# A minibinder at the surface of a putative pterin-4-alpha-carbinolamine dehydratase

The starting design was an 81-residue minibinder that laid two helices and a trailing loop against a putative pterin-4-alpha-carbinolamine dehydratase from Gammaproteobacteria.

Target sequence: MAKNVPLLDAGELEARLAELNAEALENWTIVDDRLHRRYKFDDFGPAFGFMTQAALVCETMSHHPKWTNVWNVVEIDLLTHRAQGITSLDFELATAMERIARQYLG

Starting design: DEEEKLEKAARRILRKMLAAPAKEAIENGAISAETERRALAIINDPDATVEEILSQQGKVVAQMEKKLGPRIRIEMTWPDD

The two are predicted to dock like this:
Amino acid sequence: MAKNVPLLDAGELEARLAELNAEALENWTIVDDRLHRRYKFDDFGPAFGFMTQAALVCETMSHHPKWTNVWNVVEIDLLTHRAQGITSLDFELATAMERIARQYLG
Amino acid sequence: DEEEKLEKAARRILRKMLAAPAKEAIENGAISAETERRALAIINDPDATVEEILSQQGKVVAQMEKKLGPRIRIEMTWPDD
């Protein structure tokens, strides 16, 4: 069930992005008003393992990315459609993805 | 009965995460006939356990990686929240 979560203003976006990137292995960026990350794994197995574990989190949160996988690469764009922008839910999912990715990137 | 709902949802998502690579593997002749048969059976079995689904996904993924390597492309999208 999707929550009605408010849109983050520019200051909140900047602060949360800084917090996320302090722990991320490579920076998340804002591209076309979406929270963007590109992961490059050693091979297909780890890349798809990451996506499989992330999919479980997405289901629990009822919040899903737009993502693609080409061999060892996963590209991710996060947006809360109901809010027409980036919300705390996008950052929550991004944080979870970073924790999962560490298990597969190392 | 929230725990039961969550577990069913998890198995459903894991079957999707098996089905996507299996579809690509079958289209490219990248998995053995036995692996194909077992994968399709598990994809269509709502009672398949998490362990069974993940084990079968591992076999599909390993065979794809060996046979196709860098040619693998899996396009998955989800509806917006």

The binder's first helix followed a target helix from Phe48 to Glu59, while its third helix covered target Phe44 and Phe48. The loop made backbone hydrogen bonds with target Trp71 and Asn69, then continued toward target His63. All structures and effects on binding described here were computed predictions, not measurements.

Each step mutated the best binder so far, called the reference.

## The helices and the start of the loop

Step 1 put asparagine in place of Met17 and methionine in place of Pro21. In the first helix, Met17 had rested against target Phe48, Met51, Thr52 and Ala55, and Pro21 against Phe48. Predicted affinity decreased sharply, and the binder could not be placed reliably. A polar amide probably suited this greasy patch poorly, though losing the proline may also have mattered.

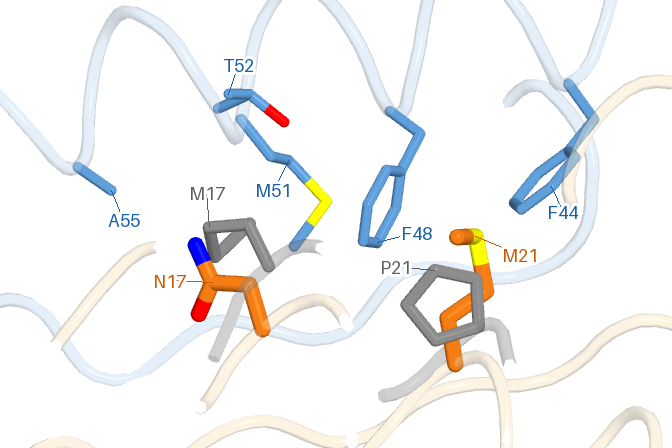
Asparagine for Met17 and methionine for Pro21 near target Phe48 and Met51, with old side chains gray, new ones orange and target residues blue. In every panel, a dashed line is a polar contact in that particular model; some don't hold up in repeat predictions, and the text doesn't count them.

Step 2 tried serine in place of Leu54, a third-helix residue that only grazed target Thr52. The variant scored about level with the reference. Serine made no consistent contact, suggesting that this position contributed little.

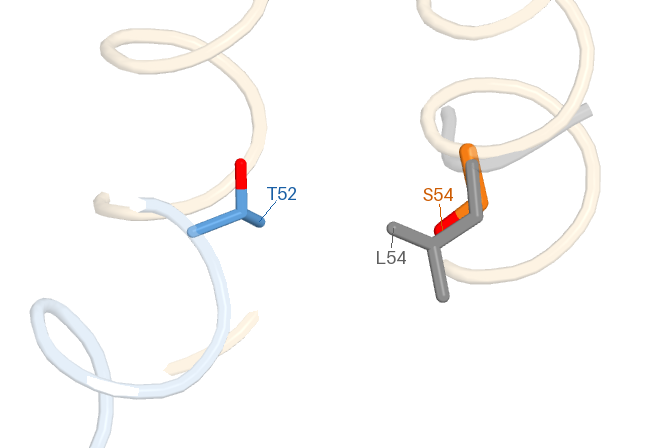
Serine in place of Leu54, beside target Thr52.

In step 3, leucine stood in place of Pro70, which had leaned on target Trp71 from the loop. This scored below the reference. Leucine still met Trp71, and binder Met76 gained contact with target Trp67, so the contacts did not explain the decline. Proline's rigidity may have helped shape the loop.

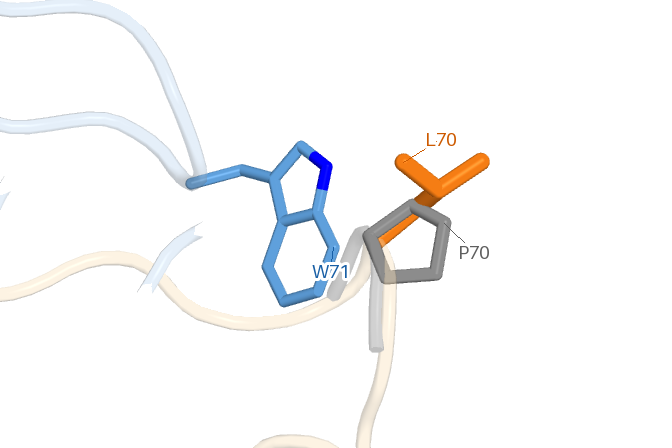
Leucine in place of Pro70, beside target Trp71.

Step 4 combined tyrosine in place of Gln57 with histidine in place of Glu65, both in the third helix. Gln57 had touched target Phe48 and hydrogen-bonded to Thr52, while Glu65 lay against the similarly charged target Asp43. Predicted affinity fell steeply, and no dependable bound arrangement emerged. Tyrosine may have been too bulky for glutamine's site, but either mutation could have been responsible.

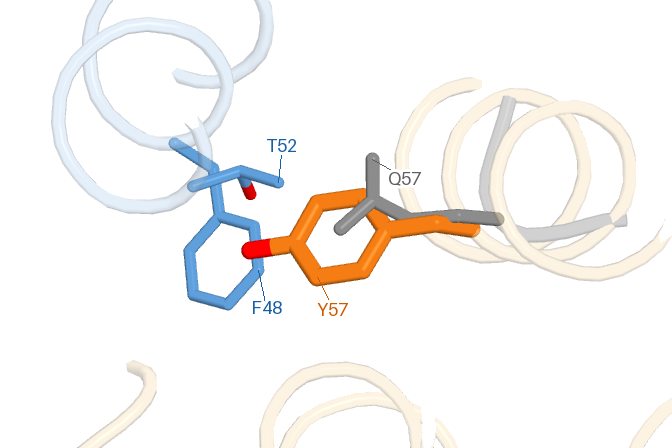
Tyrosine in place of Gln57, overlaid on the earlier design's pose near target Phe48 and Thr52.

## The charged rim and the hydrophobic centre

Step 5 put histidine in place of Arg12, which had formed a salt bridge from the first helix to target Glu59, and alanine in place of Asp80, a loop residue brushing target His81. Predicted affinity was essentially unchanged. Neither new residue held a contact, so the salt bridge appeared dispensable.

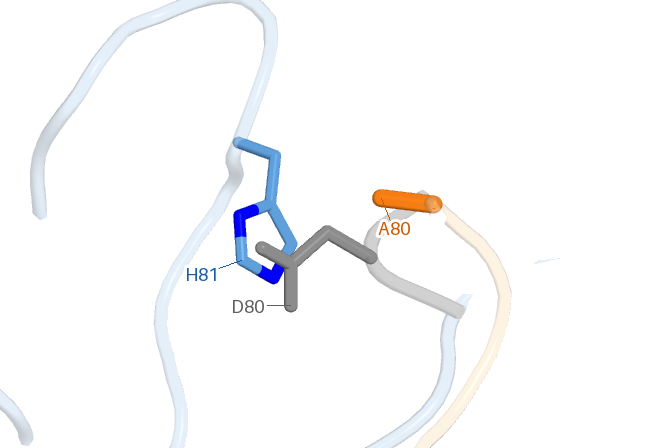
Alanine in place of Asp80, near target His81.

Step 6 introduced isoleucine in place of Met76, a loop residue that had only skimmed target Phe48 and Trp67. Predicted affinity increased, and this became the reference. Ile76 settled against Phe48, and binder Ile13 gained contact with target Leu56. Isoleucine branches close to the backbone and is less flexible than methionine, which may have steadied the extended loop.

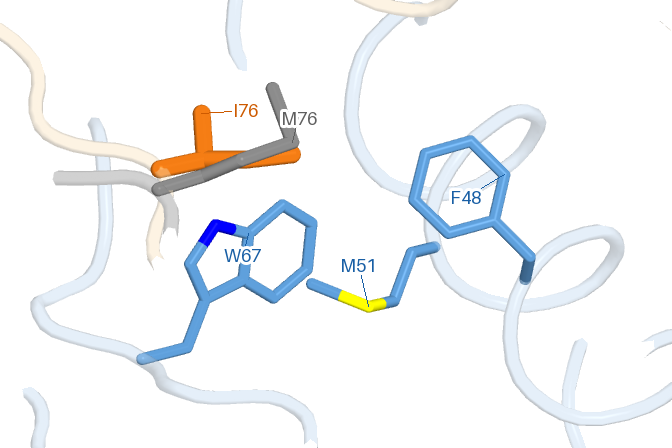
Isoleucine in place of Met76, among target Phe48, Met51 and Trp67.

Step 7 paired glutamine in place of Arg12, the partner of target Glu59, with tryptophan in place of Met17, on the patch around target Met51. The pair scored below the reference. The salt bridge disappeared, while tryptophan kept methionine's contacts and also reached target Trp67. Since step 5 had tolerated losing that bridge, crowding by the large ring was the likelier cause.

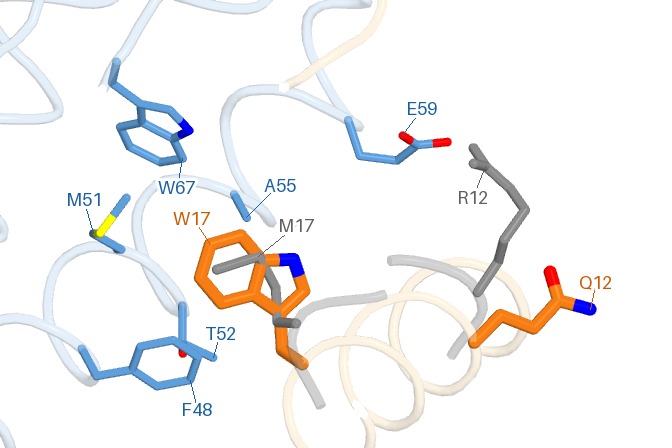
Tryptophan for Met17 and glutamine for Arg12, with target Phe48, Met51, Glu59 and Trp67.

Step 8 used valine in place of Ile13 and methionine in place of Ile72. Ile13 had touched target Ala55, Leu56 and Glu59, while Ile72, in the loop, met target Phe44 and bonded to Trp71's backbone. Predicted affinity decreased. Those contacts survived and Met72 added packing against Trp71, although binder Asp81 lost a hydrogen bond to target His63. Looser packing by valine or a floppier loop might have been to blame.

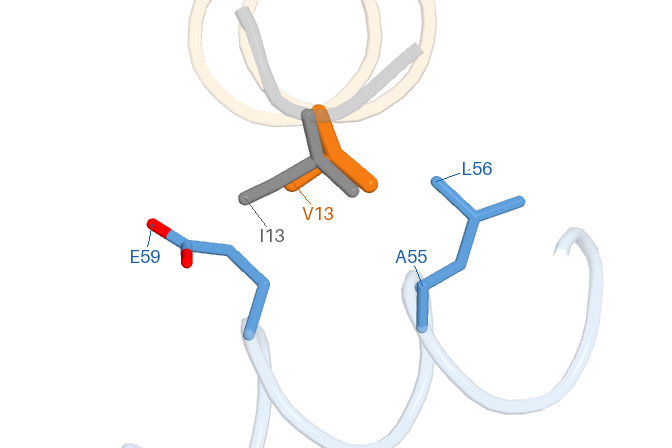
Valine in place of Ile13, facing target Ala55, Leu56 and Glu59.

In step 9, valine went in place of Ile76, which had lain against target Phe48. The result was roughly a tie, and the reference kept isoleucine. Valine instead contacted target Trp67 and made a backbone hydrogen bond to it. Both residues branch next to the backbone, suggesting that this shape mattered more than the exact partner.

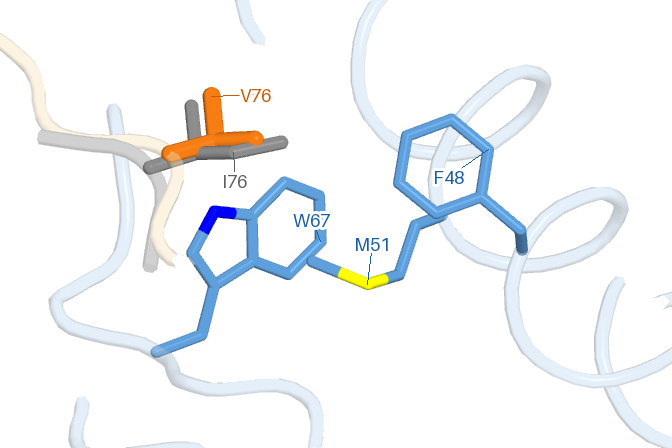
Valine in place of Ile76, among target Phe48, Met51 and Trp67.

## The loop's far end and the third helix

Step 10 put isoleucine in place of Leu14, which had touched target Leu56, and threonine in place of the terminal Asp81, which had hydrogen-bonded to target His63 and His64. The variant scored far below the reference. Ile14 merely grazed target Thr52, and Thr81 touched both histidines without those bonds. Binder Met64 and Pro70 also lost their respective contacts with target Phe44 and Trp71, so either mutation may have shifted the binder's seating.

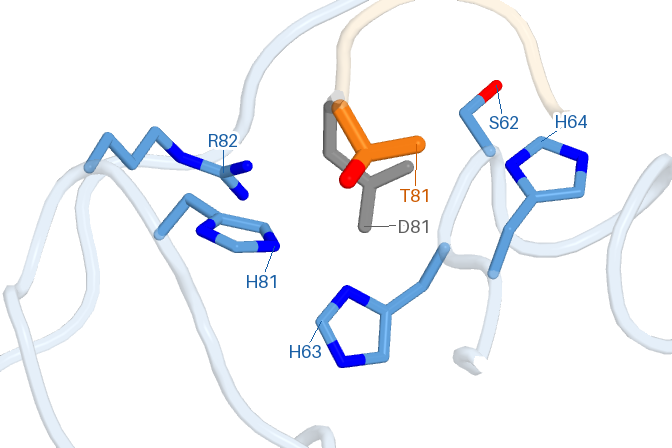
Threonine in place of binder Asp81, near target Ser62, His63 and His64.

Step 11 tested histidine in place of Glu65 alone, where glutamate had met target Asp43 and Phe44. A large decrease in predicted affinity followed. Histidine removed the like-charge pairing, hydrogen-bonded to Asp43 and touched target Phe44 and Trp71, but binder Pro70 lost its contact with Trp71. The ring may have displaced the loop, outweighing the apparently better local chemistry.

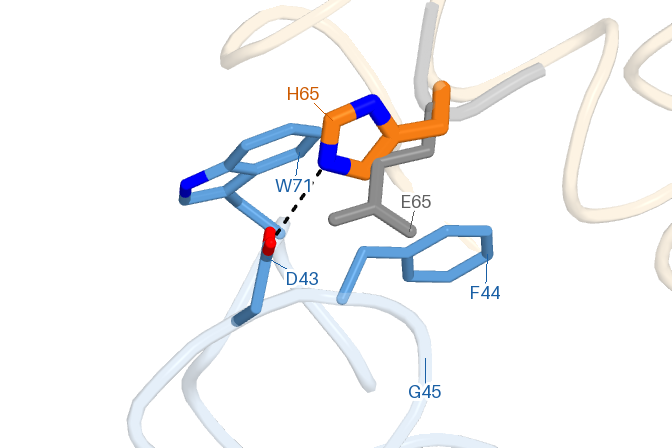
Histidine in place of Glu65, with target Asp43, Phe44 and Trp71.

Step 12 brought valine in place of Gln57, the partner of target Phe48 and Thr52, and tyrosine in place of Asp80, which had scarcely reached target His81. Predicted affinity dropped greatly, leaving no trustworthy placement of the binder. Valine's side chain cannot hydrogen-bond to Thr52, a plausible cause, although tyrosine's share remained unknown.

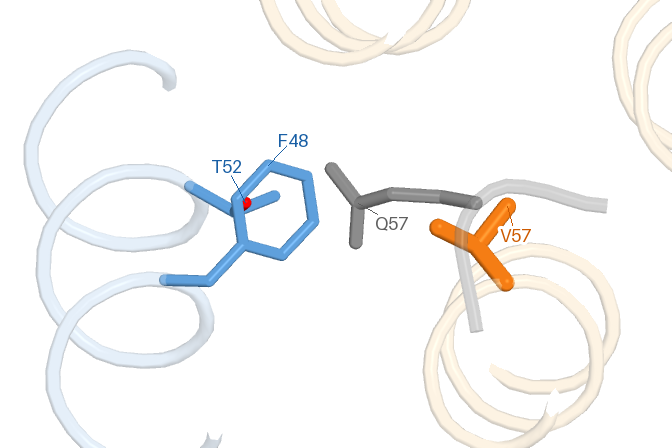
Valine in place of Gln57, near target Phe48 and Thr52.

Step 13 joined aspartate in place of Glu65, beside target Asp43 and Phe44, with phenylalanine in place of Trp78, which had touched target Ala55, His64 and Trp67. This scored above the reference and replaced it. Asp65 stayed near Asp43 and Phe44 and hydrogen-bonded to target Trp71. Phe78 retained contact with His64 and Trp67, and binder Ile76 gained a backbone bond to Trp67. The smaller side chains may have fitted more comfortably, but neither was tested alone.

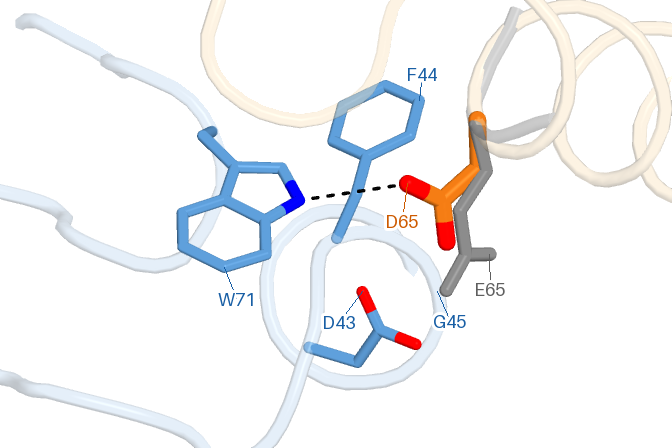
Aspartate in place of Glu65, with target Asp43, Phe44 and Trp71.

## Around target Leu56 and Phe44

Step 14 put glutamate in place of Ala10, which had lightly touched target Leu56, and alanine in place of Gly58, which had no lasting target contact. Predicted affinity increased, and both mutations entered the reference. Glu10 lay against Leu56, presumably through its hydrocarbon stem, while Ala58 still lacked a partner. The added packing could have helped, as could alanine's stabilizing effect on a helix.

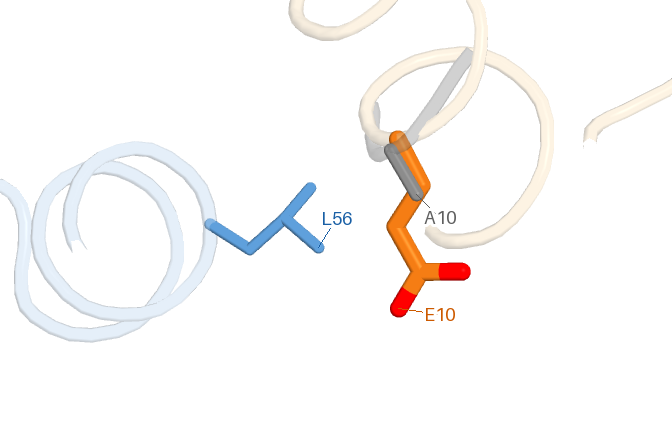
Glutamate in place of Ala10, beside target Leu56.

Step 15 tried lysine in place of Ile13, then on target Ala55 and Leu56, and isoleucine in place of Val61, on target Phe44. The design scored far below the reference, and its position on the target was uncertain. Burying a charge or crowding Phe44 could each have accounted for this.

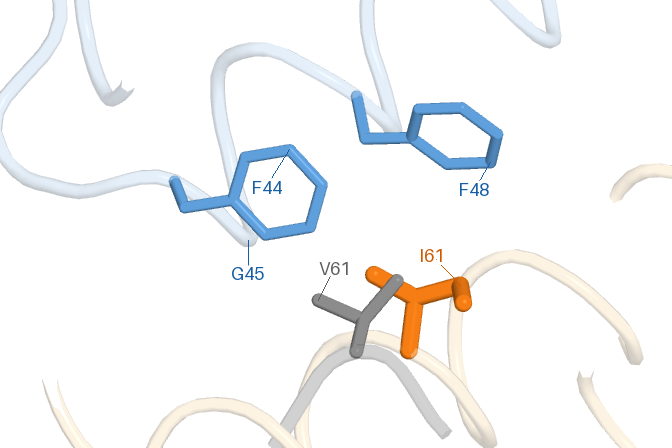
Isoleucine in place of Val61, near target Phe44, Gly45 and Phe48.

Step 16 set threonine in place of Ala20, which had no regular target partner, and glutamate in place of Asp65, which had touched target Phe44 and bonded to Trp71. Predicted affinity decreased. Glutamate bonded instead to the backbone of target Phe44 and Gly45, and binder Ile72 lost its packing against Trp71. Together with step 13, this suggested that aspartate's shorter reach suited the site, though threonine could have contributed.

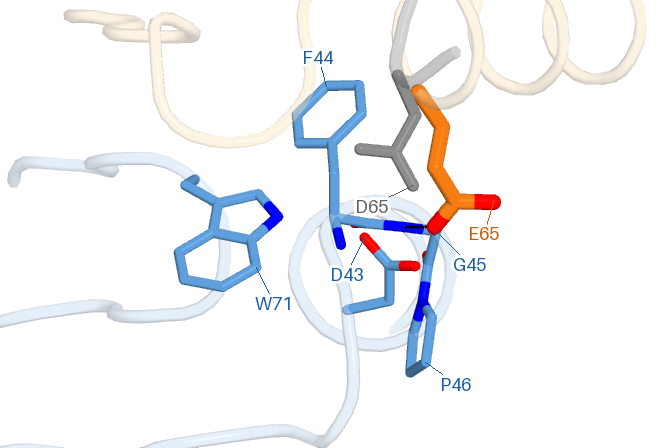
Glutamate in place of Asp65, with target Asp43, Phe44, Gly45 and Trp71.

## The whole interface

The best design came from step 14 and carried Glu10, Ala58, Asp65, Ile76 and Phe78. It scored far above the start, with a confidently predicted interface.

Final design: DEEEKLEKAERRILRKMLAAPAKEAIENGAISAETERRALAIINDPDATVEEILSQQAKVVAQMDKKLGPRIRIEITFPDD

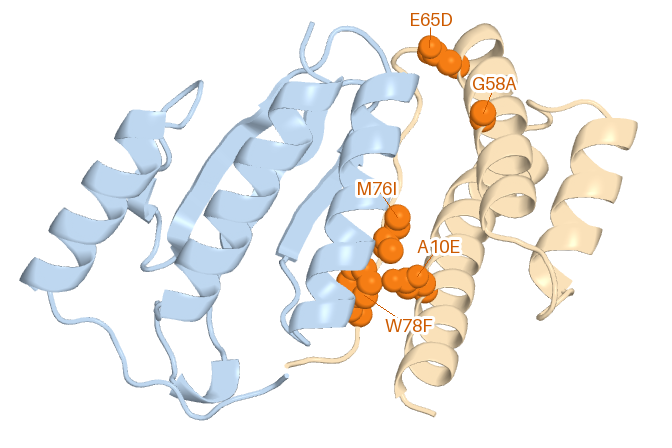
The final complex, with the target pale blue, the binder pale orange and side chains differing from the start as orange spheres.

The predictions favored well-fitted hydrophobic cover for target Phe44, Phe48, Met51, Ala55 and Leu56, supplied by binder Ile13, Leu14, Met17, Pro21, Val61, Met64, Ile72 and Ile74. In the binder's loop, they favored proline at 70, isoleucine or valine at 76 and an aromatic ring at 78, alongside backbone pairing with target Asn69 and Trp71. The preferred polar links joined binder Gln57 to target Thr52, binder Asp65 to target Trp71, and binder Asp81 to target His63 and His64. The salt bridge from binder position 12 seemed optional.

The clearest things to avoid in the binder were histidine at 65 and leucine at 70. With less certainty, paired mutations also argued against polar or oversized residues in the hydrophobic centre, and against giving up the hydrogen bonds at binder positions 57 and 81.